Client: Autophagy-related protein 8e presents a site where greasy side chains lie among charged ones. How can an antibody cover the former while accommodating the latter?

The target sequence is: MNKGSIFKMDNDFEKRKAEAGRIREKYPDRIPVIVEKAEKSEVPNIDKKKYLVPSDLTVGQFVYVIRKRIKLSAEKAIFIFVDNVLPPTGELMSSVYEDKKDEDGFLYITYSGENTFGASSI

The starting antibody Fv is: VH: QVQLVQSGAEVKKPGASVKVSCKASGYTFTDYYINWVRQAPGQGLEWMGWISPRSGRTDYAQKVQGRVTMTADTSTSTAYMDLRSLRSDDTAVYYCARNSLFELIGALDVWGQGTTVTVSS VL: DIVMTQTPLSLSVTPGQPASISCKSSQSLDGDGWGNPLYWYLQKPGQPPQLLIYEISKRASGVPDRFSGSGSGTDFTLKISRVEAEDVGIYYCMQNKETPLTFGQGTKVEIK

The predicted pose of the binder on its target:
Amino acid sequence: MNKGSIFKMDNDFEKRKAEAGRIREKYPDRIPVIVEKAEKSEVPNIDKKKYLVPSDLTVGQFVYVIRKRIKLSAEKAIFIFVDNVLPPTGELMSSVYEDKKDEDGFLYITYSGENTFGASSI
Amino acid sequence: QVQLVQSGAEVKKPGASVKVSCKASGYTFTDYYINWVRQAPGQGLEWMGWISPRSGRTDYAQKVQGRVTMTADTSTSTAYMDLRSLRSDDTAVYYCARNSLFELIGALDVWGQGTTVTVSS
Amino acid sequence: DIVMTQTPLSLSVTPGQPASISCKSSQSLDGDGWGNPLYWYLQKPGQPPQLLIYEISKRASGVPDRFSGSGSGTDFTLKISRVEAEDVGIYYCMQNKETPLTFGQGTKVEIK
């Protein structure tokens, strides 16, 4: 059973929607993103869940940001998932956002150190 | 080493234009916004706007909206600020400063040396 | 626009004594959980501003530990535990919660 986001469990929908709406209005060149570790993954925890991501960043560049944030050594793999799917590394974060944003206005991203259910590493 | 190096001082007459350059080195130019901040003689710091060298998108302070154009040339790692219809109260030192795309609410962590623009008749 | 108000505007300090600078914002800089958008800069005579403190309380690289920042909401403070001659200059607070980015008026610190 997919439990969904801890951020969603800790914050009601109207609060999340209002927050994302304010951020998009104030920072139209950035995307409000929630980043959470996949359940039971062995990679380090991330210190913050909420990120403003420049809309002109590619998926691959954002993976690099996550690697730096969790201080993952260069030889270790990391995977990111949106709706349990590995997005193409060359796709813009703005394109991912428009296609996969939640109804609350946040984009939800899960990271894992493991190749889960046939997902490919980048 | 990370640097922002600006063009030299300018003396202009009212109504003229000035274009200040800001050349970046020691880092990936497209990983940072370039902000422009000015300081009139004996006065504080005033933000003028920013540009994303990556997308070319800009955000200008209302006071200079319509008179300023900020551009970036990624092939030379150089940002430009073009201020038109100069007035005597545009006399200031103009700084460029970067903030990281990889830091969500980022500091202006590296500043250029400043470019003095004097507007007098 | 968020107005940043610094006090005092001028401060004359005996070497080795502490100094404290207040910065008040017209709106809370806390709020959305996206970070701490309050910064301190030092502009030494004849130099560009340089980053001193980021995110309220974090010292930039190379900044001595005699500098400390604190605060929340609308009230922020920069403290220098022992002022040295090299600390002379104008101190600015800045907010980066929203554009336009805005600075305090500056606090000139001198040695008496």

Consultant: We can compare each mutant with the best design so far. All structures and effects on binding here are computed, not measured. Numbering is sequential along each chain, and residues without a heavy-chain or light-chain label belong to the target.

Client: What do light-chain G33A and W34M do together in CDR-L1?

Consultant: This mutant is predicted to bind worse. Light-chain G33 only grazes K50, but the tryptophan hydrogen-bonds to E19 and lies against I23, K50, Y51, L52 and F106. Losing that broad ring is a plausible cause, though the mutant has no reliable pose and the two changes cannot be separated.

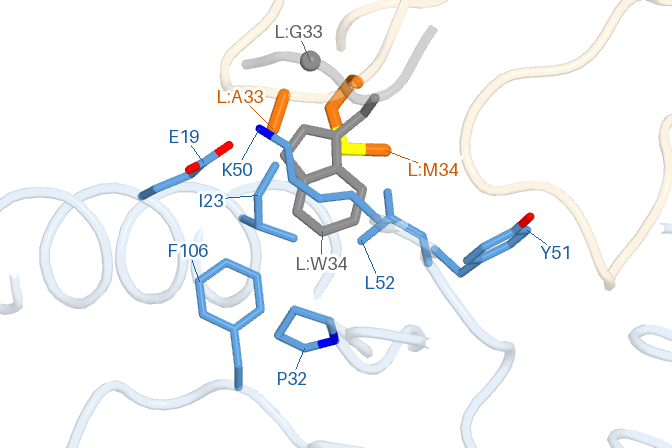
Light-chain G33A and W34M near target E19, I23, K50 and F106, with old side chains gray, new ones orange and target residues blue. The close-ups each come from a single predicted structure, whose polar contacts are dashed; a bond that most other predictions lack is treated as absent in the text.

Client: And heavy-chain R54K, in CDR-H2?

Consultant: Predicted binding is worse. The arginine rests against D56 and forms a salt bridge with it. Lysine keeps the charge, so arginine's reach or forked tip may matter, but the new geometry is uncertain.

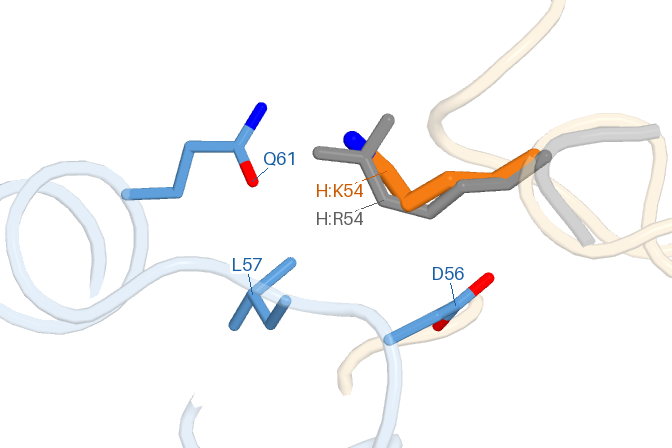
Heavy-chain R54K near target D56, L57 and Q61.

Client: What about heavy-chain S52N with S55R, in the same loop?

Consultant: The pair is predicted to bind worse. Neither serine touches the target consistently, and the mutant cannot be placed with confidence, so contacts offer no explanation.

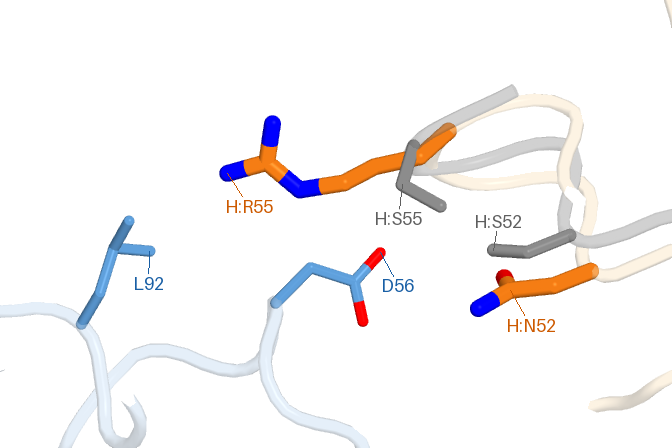
Heavy-chain S52N and S55R, with target D56 and L92.

Client: How does heavy-chain D31Y in CDR-H1 fare alongside heavy-chain L104E in CDR-H3?

Consultant: This mutant is predicted to bind better, and both changes carry forward. Where the aspartate has no lasting contact, tyrosine lies against L57 and V65. Glutamate trades leucine's contact with L52 for salt bridges to R22 and K26, plus a hydrogen bond and packing with Y27. Heavy-chain F102 also gains V53 and F62. Both changes appear to suit their surroundings, one greasy and one basic, so neither earns sole credit.

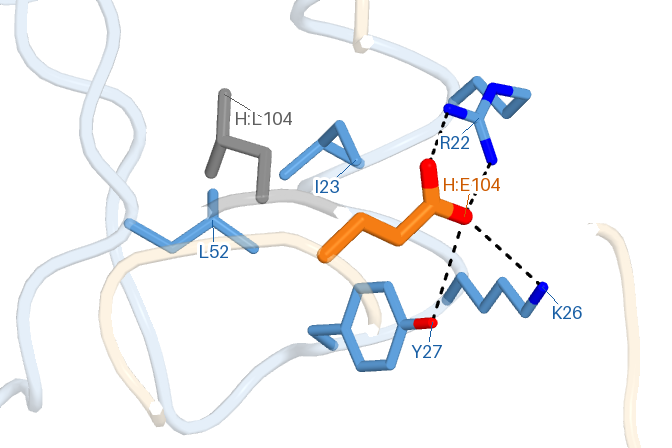
Heavy-chain L104E near target R22, K26, Y27 and L52.

Client: What happens with light-chain W34Y?

Consultant: It is predicted to bind worse. Tryptophan touches I23, P32, K50, Y51, L52 and F106, whereas tyrosine keeps only K50. The antibody shifts, and heavy-chain E104 loses its bridge to K26. A smaller ring with a polar tip probably fits this largely hydrophobic pocket poorly.

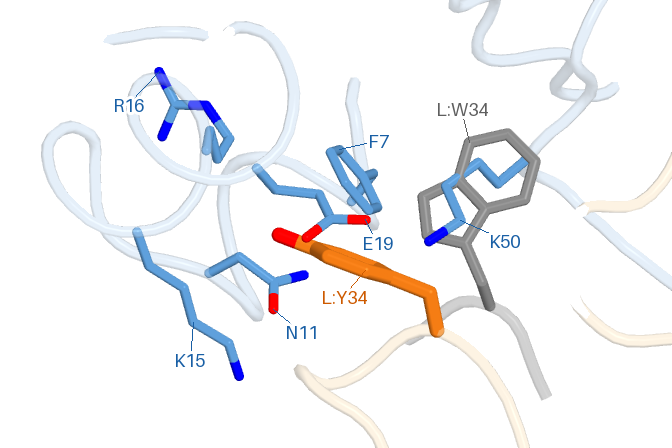
Light-chain W34Y, with target F7, K15, E19 and K50.

Client: And its neighbour, light-chain G33D?

Consultant: Predicted binding is about the same, so glycine stays. Aspartate preserves the backbone hydrogen bond to K50 and adds a salt bridge to K15. That attraction may merely repay the cost of drawing the charges away from water.

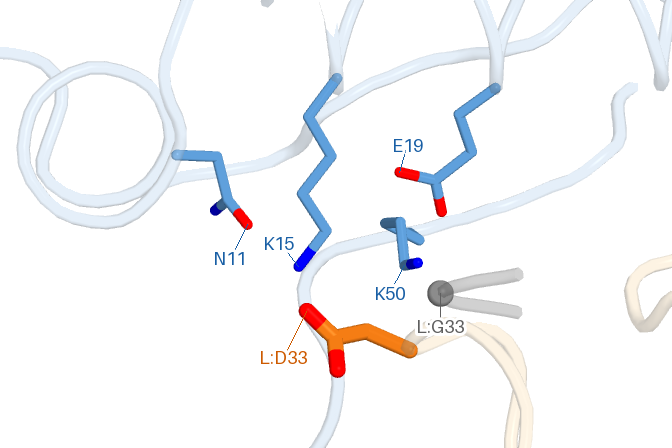
Light-chain G33D near target K15 and K50.

Client: What does heavy-chain F102D do in CDR-H3?

Consultant: The prediction is worse binding. Phenylalanine nestles among V53, P54, L57, F62 and V65, while its backbone hydrogen-bonds to that of L52. Aspartate only skims K48, Y51 and R69 in a shifted pose, likely because a small charged group cannot replace a ring on this greasy surface.

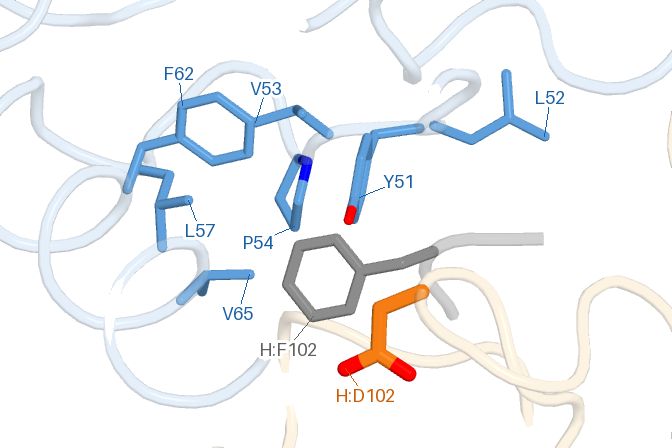
Heavy-chain F102D, with target L52, V53, L57, F62 and V65.

Client: Suppose heavy-chain E104G comes with light-chain W34F?

Consultant: Together they are predicted to bind worse. Glycine gives up the links to R22, K26 and Y27, while phenylalanine keeps tryptophan's packing partners. That points toward the missing glutamate, but the pose also moves and the smaller ring may contribute.

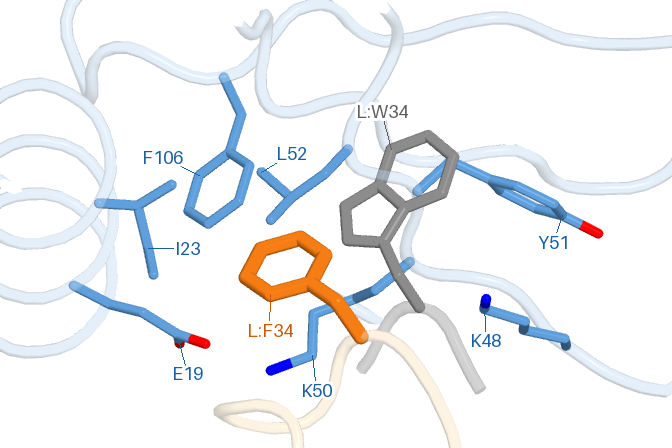
Light-chain W34F near target I23, K50, L52 and F106.

Client: How about heavy-chain F102Y?

Consultant: That mutant is predicted to bind far worse. No dependable pose shows whether the ring still meets V53, P54, L57, F62 and V65. My inference is that this pocket has neither room nor a polar partner for the added hydroxyl.

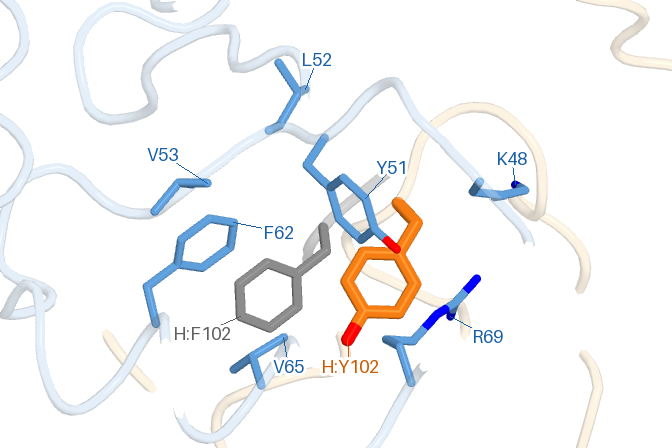
Heavy-chain F102Y, with target V53, F62, V65 and R69.

Client: And heavy-chain E104W?

Consultant: Binding is predicted to be worse. Tryptophan leans on I23, Y27 and L52 but forfeits the salt bridges to R22 and K26. Extra hydrophobic contact apparently does not replace charge pairing along this target helix.

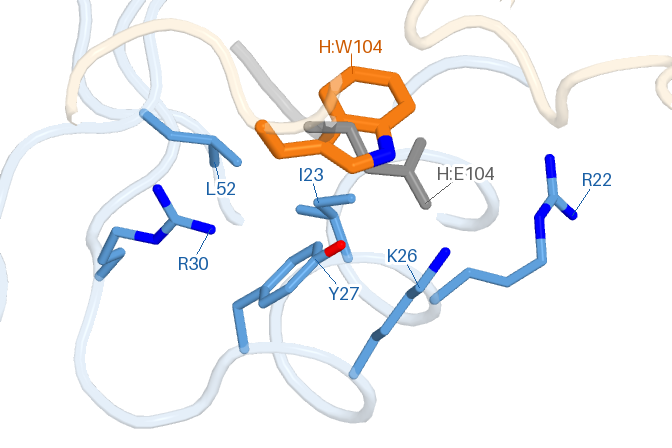
Heavy-chain E104W near target R22, I23, K26 and Y27.

Client: Back in CDR-H2, what about heavy-chain S55N?

Consultant: It is predicted to bind better and joins the best design so far. Serine has no regular partner, whereas asparagine hydrogen-bonds to D29. Its longer side chain seems to bring a donor within reach of that carboxylate.

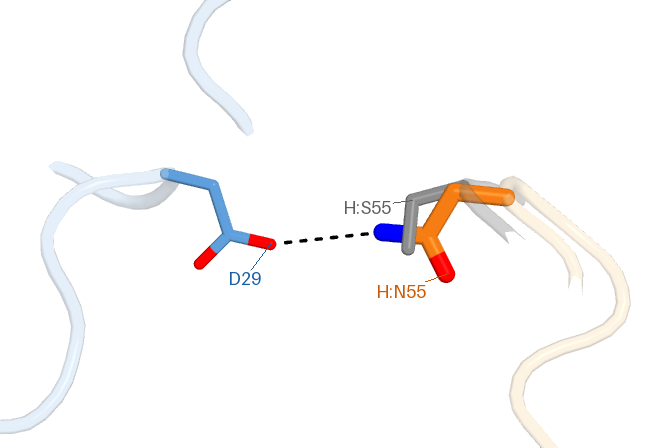
Heavy-chain S55N beside target D29.

Client: What follows from heavy-chain F102W with light-chain D32N?

Consultant: Predicted binding is far worse, and the pose is unresolved. Tryptophan may crowd the pocket that phenylalanine occupies, while neutral asparagine cannot keep the CDR-L1 aspartate's salt bridge to R22. Either or both could be responsible.

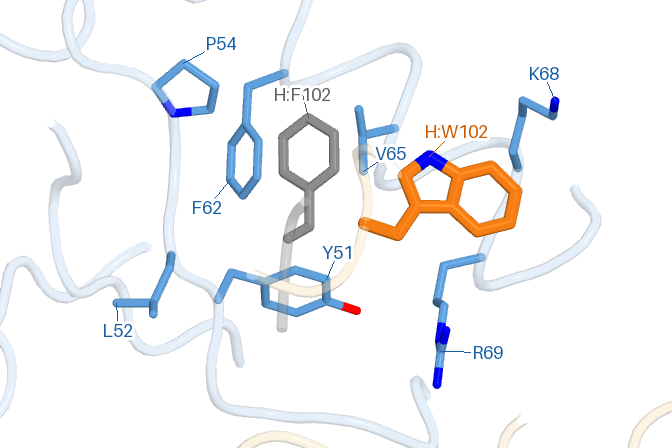
Heavy-chain F102W, with target L52, P54, F62 and V65.

Client: And heavy-chain Y33E, in CDR-H1?

Consultant: This one is predicted to bind worse. Both side chains merely brush R30, so the new charge gains no salt bridge. The cost may be indirect, since heavy-chain F102 loses packing against F62, and heavy-chain E103 against K48.

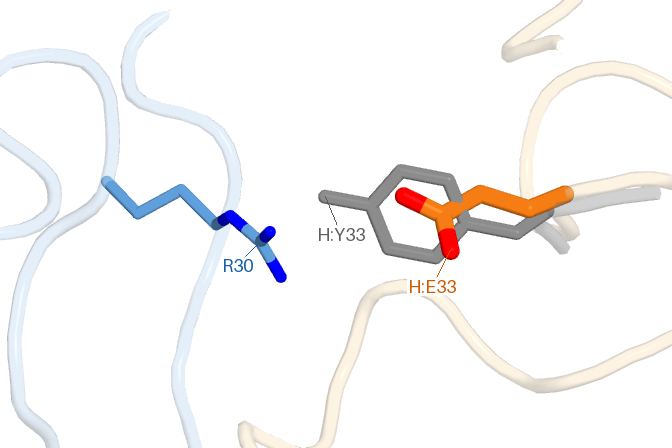
Heavy-chain Y33E beside target R30.

Client: What does heavy-chain I105F do in CDR-H3?

Consultant: It is predicted to bind far better and is kept. Neither side chain holds a contact with the target, so direct packing does not explain it. Elsewhere, hydrogen bonds form from light-chain W34 to E19 and from heavy-chain E104 to Y27, though that glutamate loses its packing with I23. The ring might brace the binding loops, but that is conjecture.

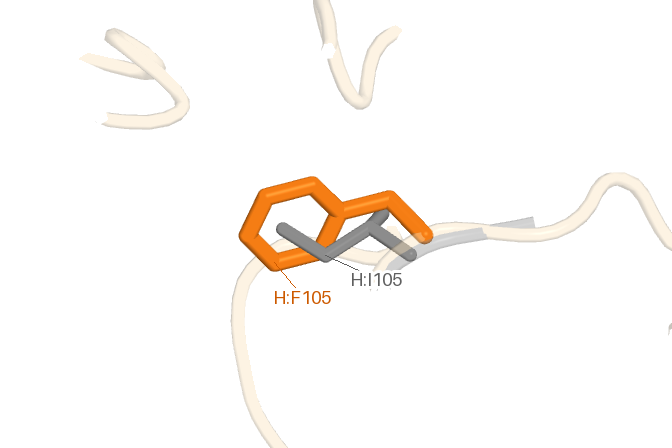
Heavy-chain I105F, with no target residue close enough to be drawn.

Client: With that phenylalanine present, how does heavy-chain E104W fare?

Consultant: Here it is predicted to bind far worse. Tryptophan touches I23, Y27 and L52 and even keeps a hydrogen bond to Y27, but the bridges to R22 and K26 disappear, as does one between light-chain E55 and K48. Again, charge pairing seems worth more than bulk.

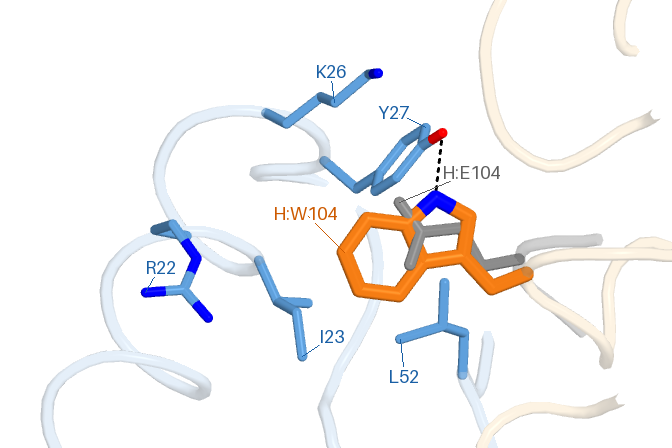
Heavy-chain E104W, with target R22, K26, Y27 and L52.

Client: Which design ranks highest overall?

Consultant: The one carrying heavy-chain D31Y, S55N, L104E and I105F, which is predicted to bind far better than the start and has a confidently modelled interface.

Its sequence is: VH: QVQLVQSGAEVKKPGASVKVSCKASGYTFTYYYINWVRQAPGQGLEWMGWISPRNGRTDYAQKVQGRVTMTADTSTSTAYMDLRSLRSDDTAVYYCARNSLFEEFGALDVWGQGTTVTVSS VL: DIVMTQTPLSLSVTPGQPASISCKSSQSLDGDGWGNPLYWYLQKPGQPPQLLIYEISKRASGVPDRFSGSGSGTDFTLKISRVEAEDVGIYYCMQNKETPLTFGQGTKVEIK

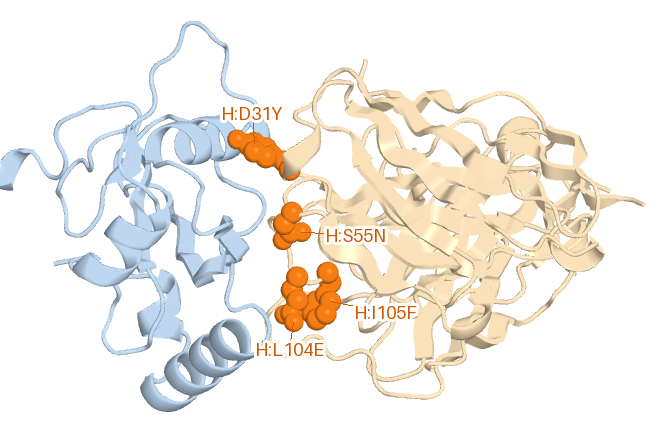
The whole final complex, with the target pale blue, the binder pale orange and side chains that differ from the start as orange spheres.

Client: So what does this target want from a binder?

Consultant: The predictions favor two aromatic anchors: phenylalanine at heavy-chain 102 against V53, P54, L57, F62 and V65, and tryptophan at light-chain 34 among I23, P32, K50, Y51, L52 and F106. Heavy-chain Y31 extends the hydrophobic coverage, and heavy-chain F105 appears to help indirectly.

Around these anchors, they favor matched polar partners: heavy-chain E104 for R22 and K26, heavy-chain R54 for D56, heavy-chain N55 for D29, and heavy-chain Y33 hydrogen-bonding to R30. They argue against resizing either anchor or making it more polar, exchanging heavy-chain E104 for hydrophobic bulk, and assuming that any added salt bridge helps.